# Tuning a nanobody against an Arthrobacter YlxR protein

The target is a YlxR family protein from Arthrobacter.

Target sequence: MSLRHQPVRTCIGCRSRDDQANLVRWSAVSRSGVTVAEVDHRRQLAGRGAWLHPRPSCVELALKRKAFNRAFRGVVDSQSVERWLHTLRGTS

Starting nanobody, numbered sequentially along the chain: EVQLVESGGGLVQPGGSLRLSCTASGMFSRIIYMGWYRQAPGNQRELAATISSPGYADYADSVKGRFTISRDKNTVYLQMNSLKPEDTAVYYCHLIAYSRTGILPAYWGQGTQVTVSS

Predicted starting complex, target first:
């Protein structure tokens, strides 16, 4: 077993704290005048991040509660997150 | 562009053991999770076990203490001990990974049948 010392973040879906290695970081990016949520896997995007477990229950909670809007303090288009959720459920 | 190939399923008696393996290949950069979901006839696909990149394992309550997940590079293993008829299902390998530019869709294997019966 390999235990690593990693920063701890709060999942915006389930609100539990976890090692950031178990979470996906999302950032707000402007596209054609619309703020969208995008994955920031290299921490290259400026601004605040939203951390989310890559599992259906957490993604569903985040979408239901509009957690990206709260995290980024504004209206955020989360269609990319919704599309990704579909793949997490195993539908081809 | 990503493929998951499962193996190791089959028919065993109650109390028996099986070891599943799954190898990921193709265009991905970093694994976040690999693992196994299972689906019995007439049921929804459910988590059996996952392992994160640093090695944190997570298990469904129904398999804790009987199943052990491990990973060696791009191959994940599920050691299944003390098998019960209730473990009969198709077991699907599961991958969550980054590409060079973002996150990939979740990938699923073809499935491997595990049947526990006398």
């Amino acid at each position: 077993m390999s235990l690593r010392h990693q920063p701890v973040r709060t999942c915006i879906g389930c609100r539990s704290r976890d090692d950031q290695a178990n979470l996906v970081r999302w950032s707000a990016v402007s596209r054609s005048g619309v703020t969208v949520a995008e994955v920031d896997h290299r921490r290259q995007l400026a601004g605040r991040g939203a951390w989310l477990h890559p599992r259906p229950s957490c993604v569903e909670l985040a979408l239901k509660r509009k957690a990206f809007n709260r995290a980024f303090r504004g209206v955020v288009d989360s269609q990319s997150v919704e599309r990704w959720l579909h793949t997490l459920r195993g539908t081809s | 562009e990503v493929q998951l190939v499962e193996s190791g399923g089959g028919l065993v008696q109650p109390g028996g053991s099986l070891r599943l393996s799954c190898t990921a290949s193709g265009m991905f950069s970093r694994i976040i999770y690999m693992g196994w979901y299972r689906q019995a006839p007439g049921n929804q696909r459910e988590l059996a076990a996952t392992i994160s990149s640093p090695g944190y394992a997570d298990y469904a309550d129904s398999v804790k203490g009987r199943f052990t997940i491990s990973r060696d590079k791009n191959t994940v293993y599920l050691q299944m001990n003390s098998l019960k008829p209730e473990d009969t299902a198709v077991y699907y390998c599961h991958l969550i990974a980054y590409s060079r530019t973002g996150i990939l869709p979740a990938y699923w294997g073809q499935g491997t049948q595990v049947t526990v019966s006398s």

Every structure and binding outcome here is computed, and none has been measured.

## Variant 1: P54V/Y56R

P54V/Y56R is predicted to improve binding. In CDR2, Val54 only grazes the target's Ala21, where proline packed. Arg56 trades tyrosine's packing on target Asp19 for a salt bridge with Asp18, which plausibly outweighs sitting near the target's positive Arg55. This becomes the template.

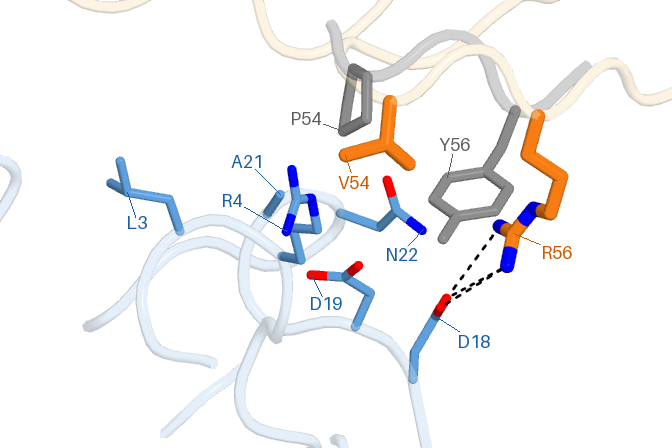
Y56R and P54V near target Asp18, Asp19, Ala21 and Asn22, with old side chains gray, new ones orange and target residues blue. These views use one predicted model apiece and draw its polar contacts as dashes; some don't hold up in repeat predictions, and the text doesn't count them.

## Variant 2: S52I/S99A

Our model estimates that S52I/S99A sharply diminishes binding. No reliable pose emerges. Ser99 in CDR3 hardly reached target His41, whereas Ser52 in CDR2 hydrogen-bonded to Asn22. Isoleucine cannot replace that hydroxyl, making it the likelier cause.

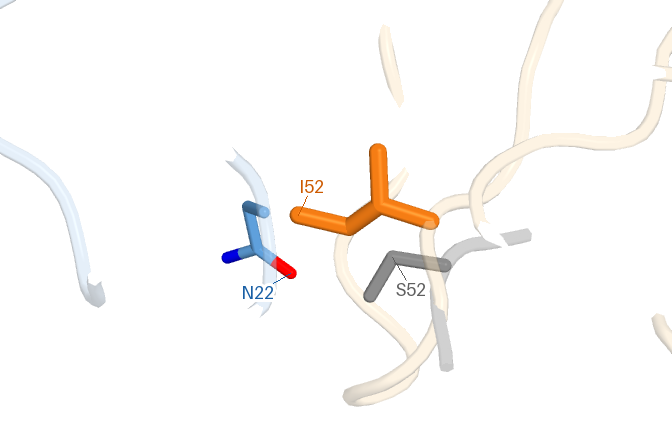
S52I beside target Asn22.

## Variant 3: V54I/I96L

For V54I/I96L, predicted affinity goes down. Ile54 picks up packing on target Asp19, and Leu96 in CDR3 rests on the target's Pro54 and Leu88 just as isoleucine did. These contacts don't explain the loss, and the template stays.

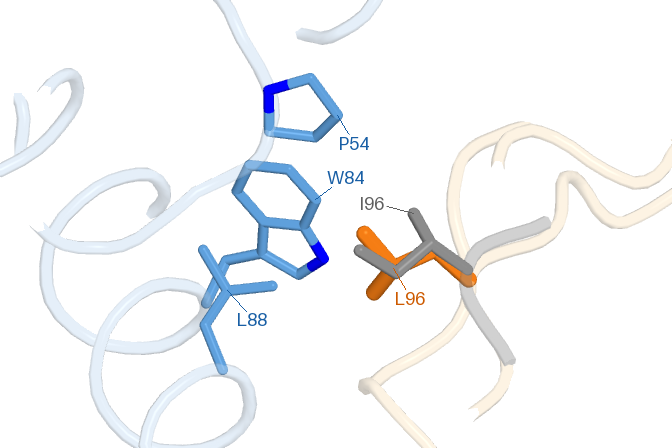
I96L among target Pro54, Trp84 and Leu88.

## Variant 4: R30Y/V54T/D58E/P105G

With R30Y/V54T/D58E/P105G, the modelled association improves. In CDR1, Arg30 sat near the target's like-charged Arg43, while Tyr30 packs on Ala21 and hydrogen-bonds to its backbone. Thr54, about valine's size but polar, bonds to target Asn22. Glu58 forms a salt bridge with target Arg55 that the shorter aspartate lacked.

Gly105 gives up proline's packing on target Thr87, and other CDR3 contacts shift, but the binder's Ile32 and Ser53 now engage Asn22. No single swap can take the credit, and all four enter the template.

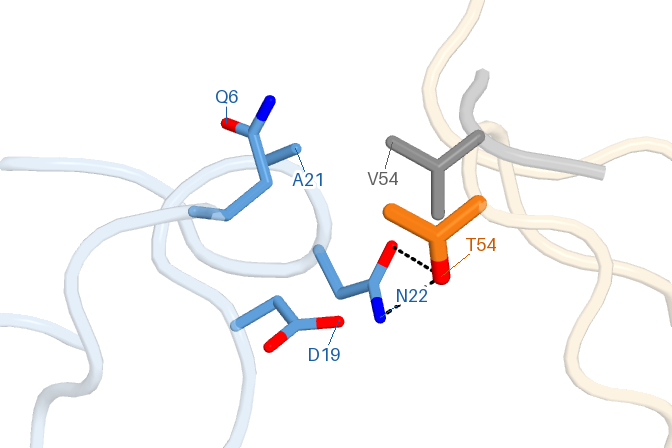
V54T near target Asp19, Ala21 and Asn22.

## Variant 5: S52G/I96V

S52G/I96V reduces predicted affinity. Gly52 loses serine's hydrogen bond to target Asn22. The shorter Val96 keeps the target's Pro54 and Trp84 but lets go of Leu88. This is a second setback involving Ser52, which suggests its hydroxyl matters, though neither variant isolates it.

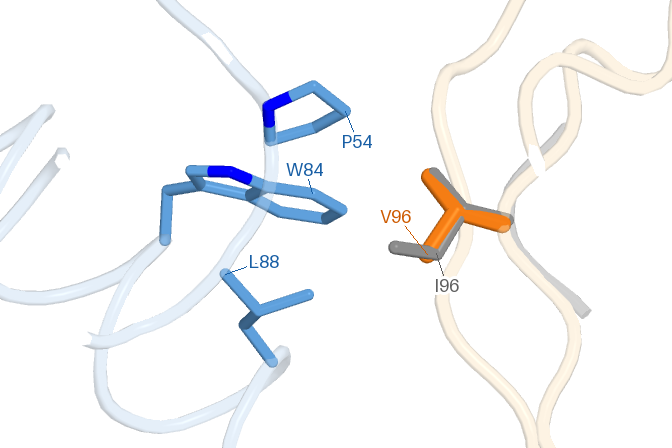
I96V among target Pro54, Trp84 and Leu88.

## Variant 6: Y33F/T54V

The Y33F/T54V variant is likely to bind far less avidly than the template. The model cannot place it with confidence. Each swap removes a hydroxyl: Tyr33 in CDR1 bonded to the backbone of target Asn22, and Thr54 also bonded to that residue. Losing both together may be too much.

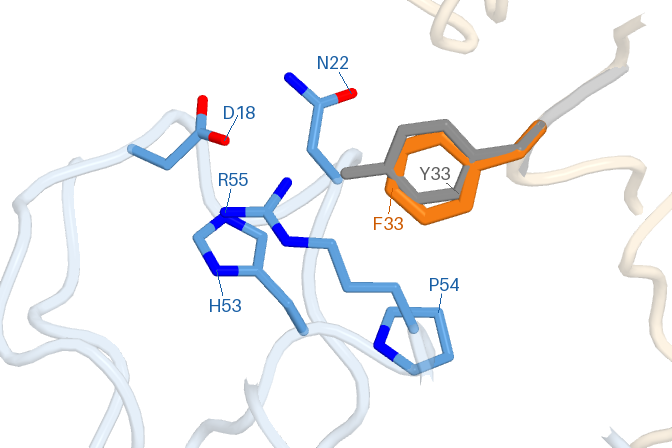
Y33F laid onto the earlier design's pose, near target Asn22 and Pro54.

## Variant 7: Y33R/E58D/Y98H/L104A

Y33R/E58D/Y98H/L104A is predicted to weaken binding severely. With no dependable pose, only the old contacts offer clues. The swaps replace the ring packed on the target's Asn22 and Pro54, shorten the acid paired with Arg55, and alter the ring against His41. Alanine also removes most of a leucine that covered target Val24, Val39 and Trp84. Any of these could contribute.

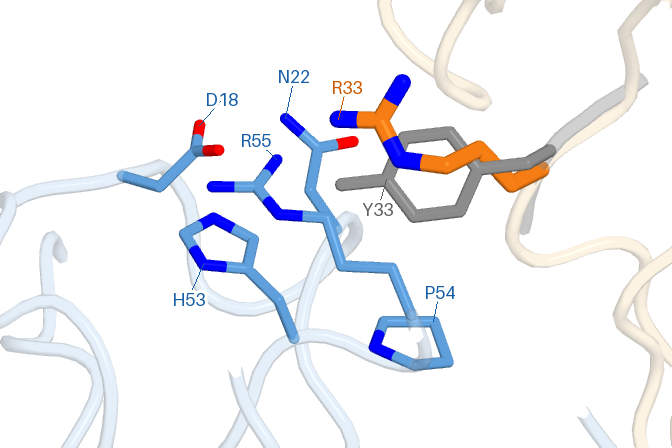
Y33R near target Asn22, Pro54 and Arg55.

## Variant 8: Y33N/S52T/S53V/A106V

Our model estimates that Y33N/S52T/S53V/A106V diminishes binding. Thr52 preserves the hydrogen bond to target Asn22, but Asn33 and Val53 both lose theirs, with Val53 packing on Ala21 instead. In CDR3, Val106 keeps target Thr87 and Leu88, yet both it and Ile96 lose Trp84. Two patches thus give up contacts, apparently more than gains elsewhere repay.

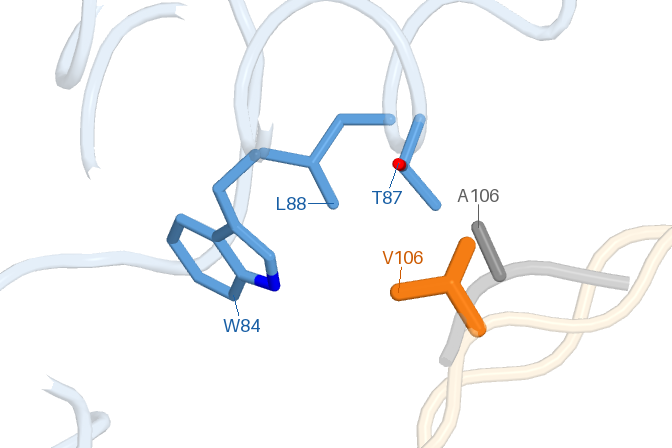
A106V against target Trp84, Thr87 and Leu88.

## Variant 9: I96Y/A106Q

For I96Y/A106Q, predicted affinity falls steeply. No convincing complex forms in the model. Both original side chains packed on the target's hydrophobic Trp84 and Leu88, so larger, more polar replacements may simply not fit.

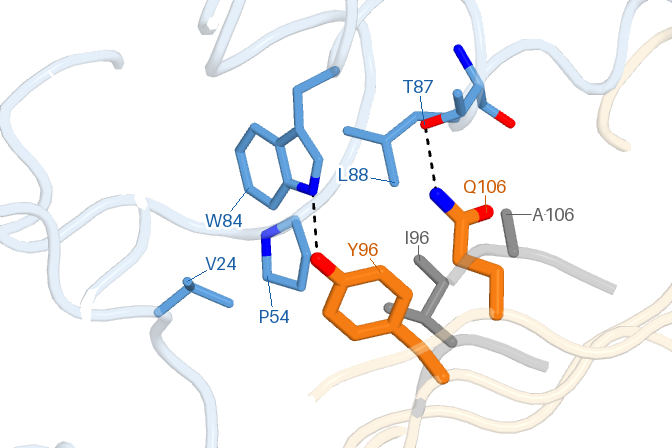
I96Y and A106Q near target Pro54, Trp84, Thr87 and Leu88.

## Variant 10: Y30W/Y33H

With Y30W/Y33H, the modelled association deteriorates badly. Trp30 retains tyrosine's contacts with target Ala21 and adds packing on Leu3 and His41. His33 stays on the target's Pro54 but loses Asn22. The contacts alone don't account for so large a drop.

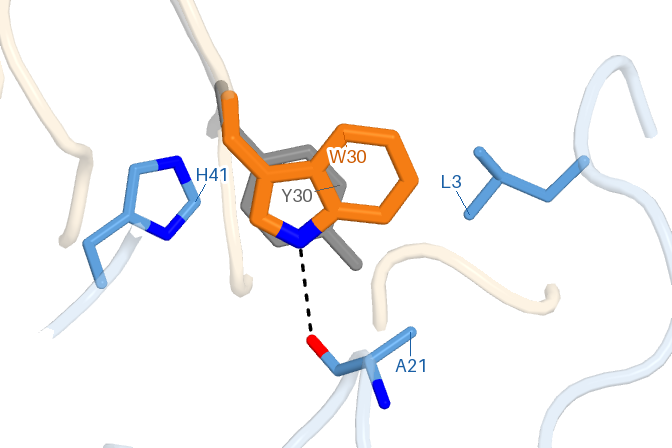
Y30W among target Leu3, Ala21 and His41.

## Variant 11: Y33M/S53A/I96V

Y33M/S53A/I96V enhances predicted affinity. Met33 gives up tyrosine's hold on target Asn22 and only brushes Pro54. Ala53 bonds to Asn22 through its backbone in place of serine's hydroxyl, and Val96 again keeps the target's Pro54 and Trp84 without Leu88.

The gain may come from neighbors settling in: the binder's Ile32 adds packing on target Leu23 and Pro54, and Ser52 now packs on Asn22. Tyr33's hydrogen bond is evidently dispensable in this setting. All three swaps join the template.

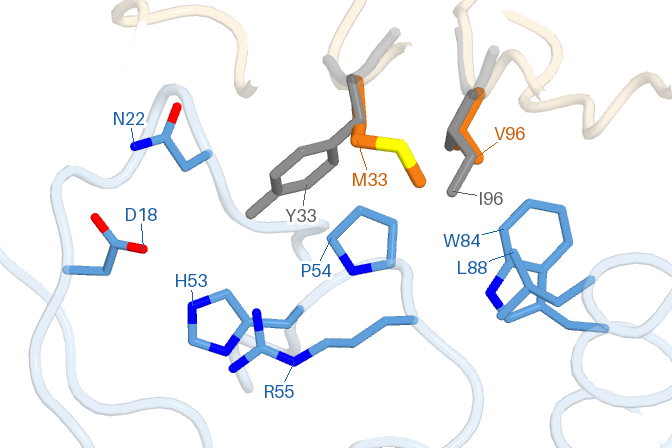
I96V and Y33M near target Asn22, Pro54, Trp84 and Leu88.

## Variant 12: Y30S/I32F/Y98N/G102K

The Y30S/I32F/Y98N/G102K variant is likely to bind much less avidly than the template. Ser30 loses target Ala21, and Phe32 leaves Asn22, Leu23 and Pro54 for Val24. Asn98 barely reaches target His41, where tyrosine covered both His41 and Val39. Lys102, like glycine, finds no stable partner. The binder's Val96 and Ala106 also lose Trp84, so widespread loss of packing is a reasonable explanation.

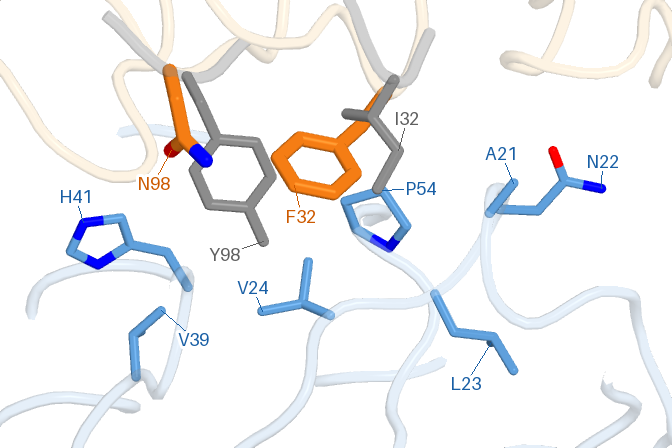
I32F and Y98N near target Asn22, Leu23, Val24, Val39, His41 and Pro54.

## Variant 13: Y30R/I32E

Y30R/I32E is predicted to reduce binding drastically. The pose becomes uncertain. Arg30 removes the ring on target Ala21, and Glu32 puts a charge where isoleucine met Leu23 and Pro54. Burying a carboxylate there would probably be costly.

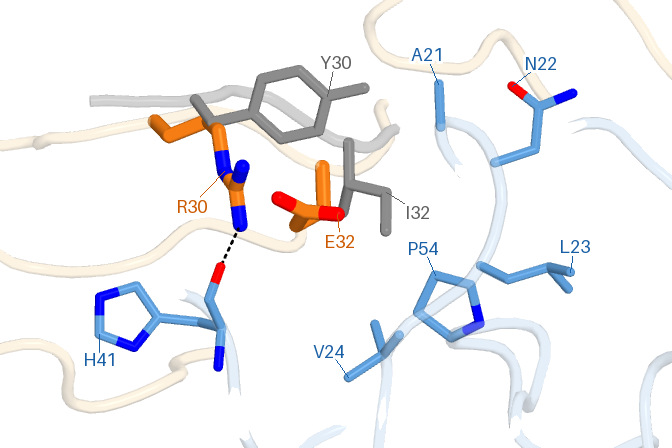
I32E and Y30R near target Ala21, Asn22, Leu23 and Pro54.

## Variant 14: Y98Q/G105R

Our model estimates that Y98Q/G105R diminishes binding. Gln98 exchanges packing on target Val39 and His41 for a hydrogen bond to the His41 backbone. Arg105 finds no lasting contact, and neighboring Ala106 loses target Trp84. The new contacts, here and elsewhere, seem not to repay the lost packing.

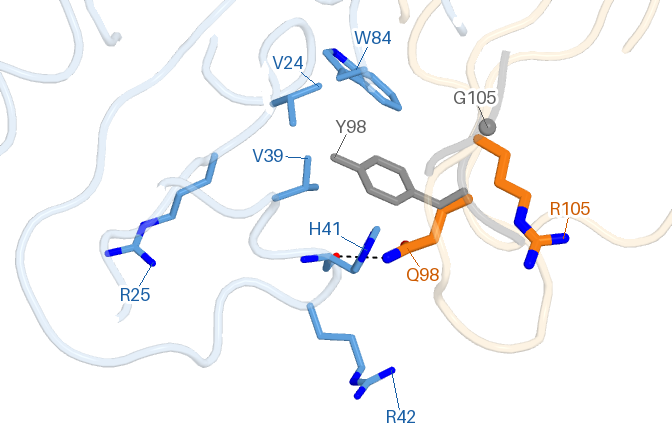
Y98Q and G105R near target Val39, His41 and Trp84.

## Variant 15: T54A/Y98F

For T54A/Y98F, predicted affinity drops. Phe98 packs on target Val39 and His41 as tyrosine did, which points toward position 54. Alanine keeps the backbone bond to target Asn22 but loses threonine's side-chain bond and its packing on Asp19 and Asn22. The binder's Ala53 loses its bond to Asn22 too.

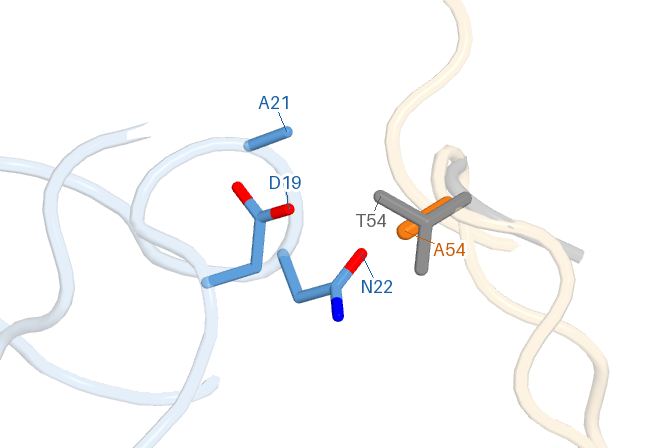
T54A near target Asp19, Ala21 and Asn22.

## Variant 16: T54L/E58W

With T54L/E58W, the modelled association deteriorates. Leu54 packs on target Asp19, Ala21 and Asn22 but has no hydroxyl to offer, and Ala53's bond again disappears. Trp58 lies against target Arg55 in place of the salt bridge. Extra packing appears a poor substitute for these polar partners.

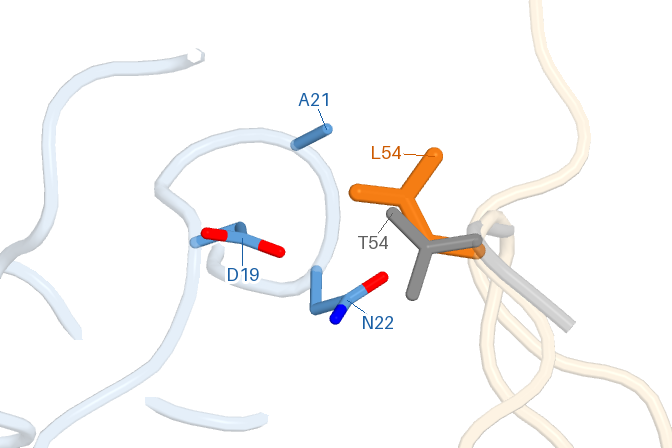
T54L near target Asp19, Ala21 and Asn22.

## What this target wants

The best design is variant 11, which carries R30Y/Y33M/S53A/P54T/Y56R/D58E/I96V/P105G. It has a confidently modelled interface and is predicted to bind far better than the starting nanobody.

Final sequence: EVQLVESGGGLVQPGGSLRLSCTASGMFSYIIMMGWYRQAPGNQRELAATISATGRAEYADSVKGRFTISRDKNTVYLQMNSLKPEDTAVYYCHLVAYSRTGILGAYWGQGTQVTVSS

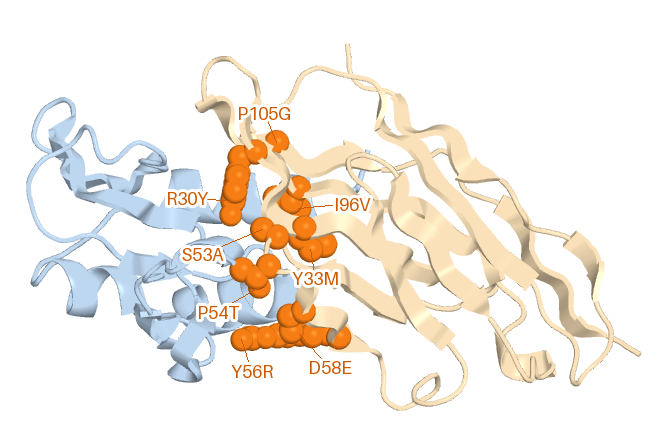
The final complex, with the target pale blue, the binder pale orange and side chains that differ from the start as orange spheres.

Because swaps always came in groups, the preferences at individual positions are inferences.

Around target Asn22, the predictions favor small hydrogen-bonding side chains at binder positions 52 and 54, namely serine and threonine, supported by the backbone of Ala53. Nearby, they favor complementary charges: Arg56 for target Asp18 and Glu58 for target Arg55.

In CDR1, they favor Tyr30 on target Ala21 and the aliphatic Ile32 against Asn22, Leu23 and Pro54. Methionine is the only replacement for Tyr33 that appears in an improved design, although it makes little contact itself.

In CDR3, they favor an aromatic ring at 98 over target Val39 and His41, and compact nonpolar residues, Val96, Leu104 and Ala106, around target Trp84. The framework's Trp108 extends this packing to the target's Leu88, Arg89 and Gly90.

The predictions argue against removing the hydroxyls at binder positions 52 and 54, placing charge at 32, putting bulky polar residues at 96 and 106, or trading the ring at 98 for an amide. Added packing is no guarantee either, since several designs gain contacts and still lose predicted affinity.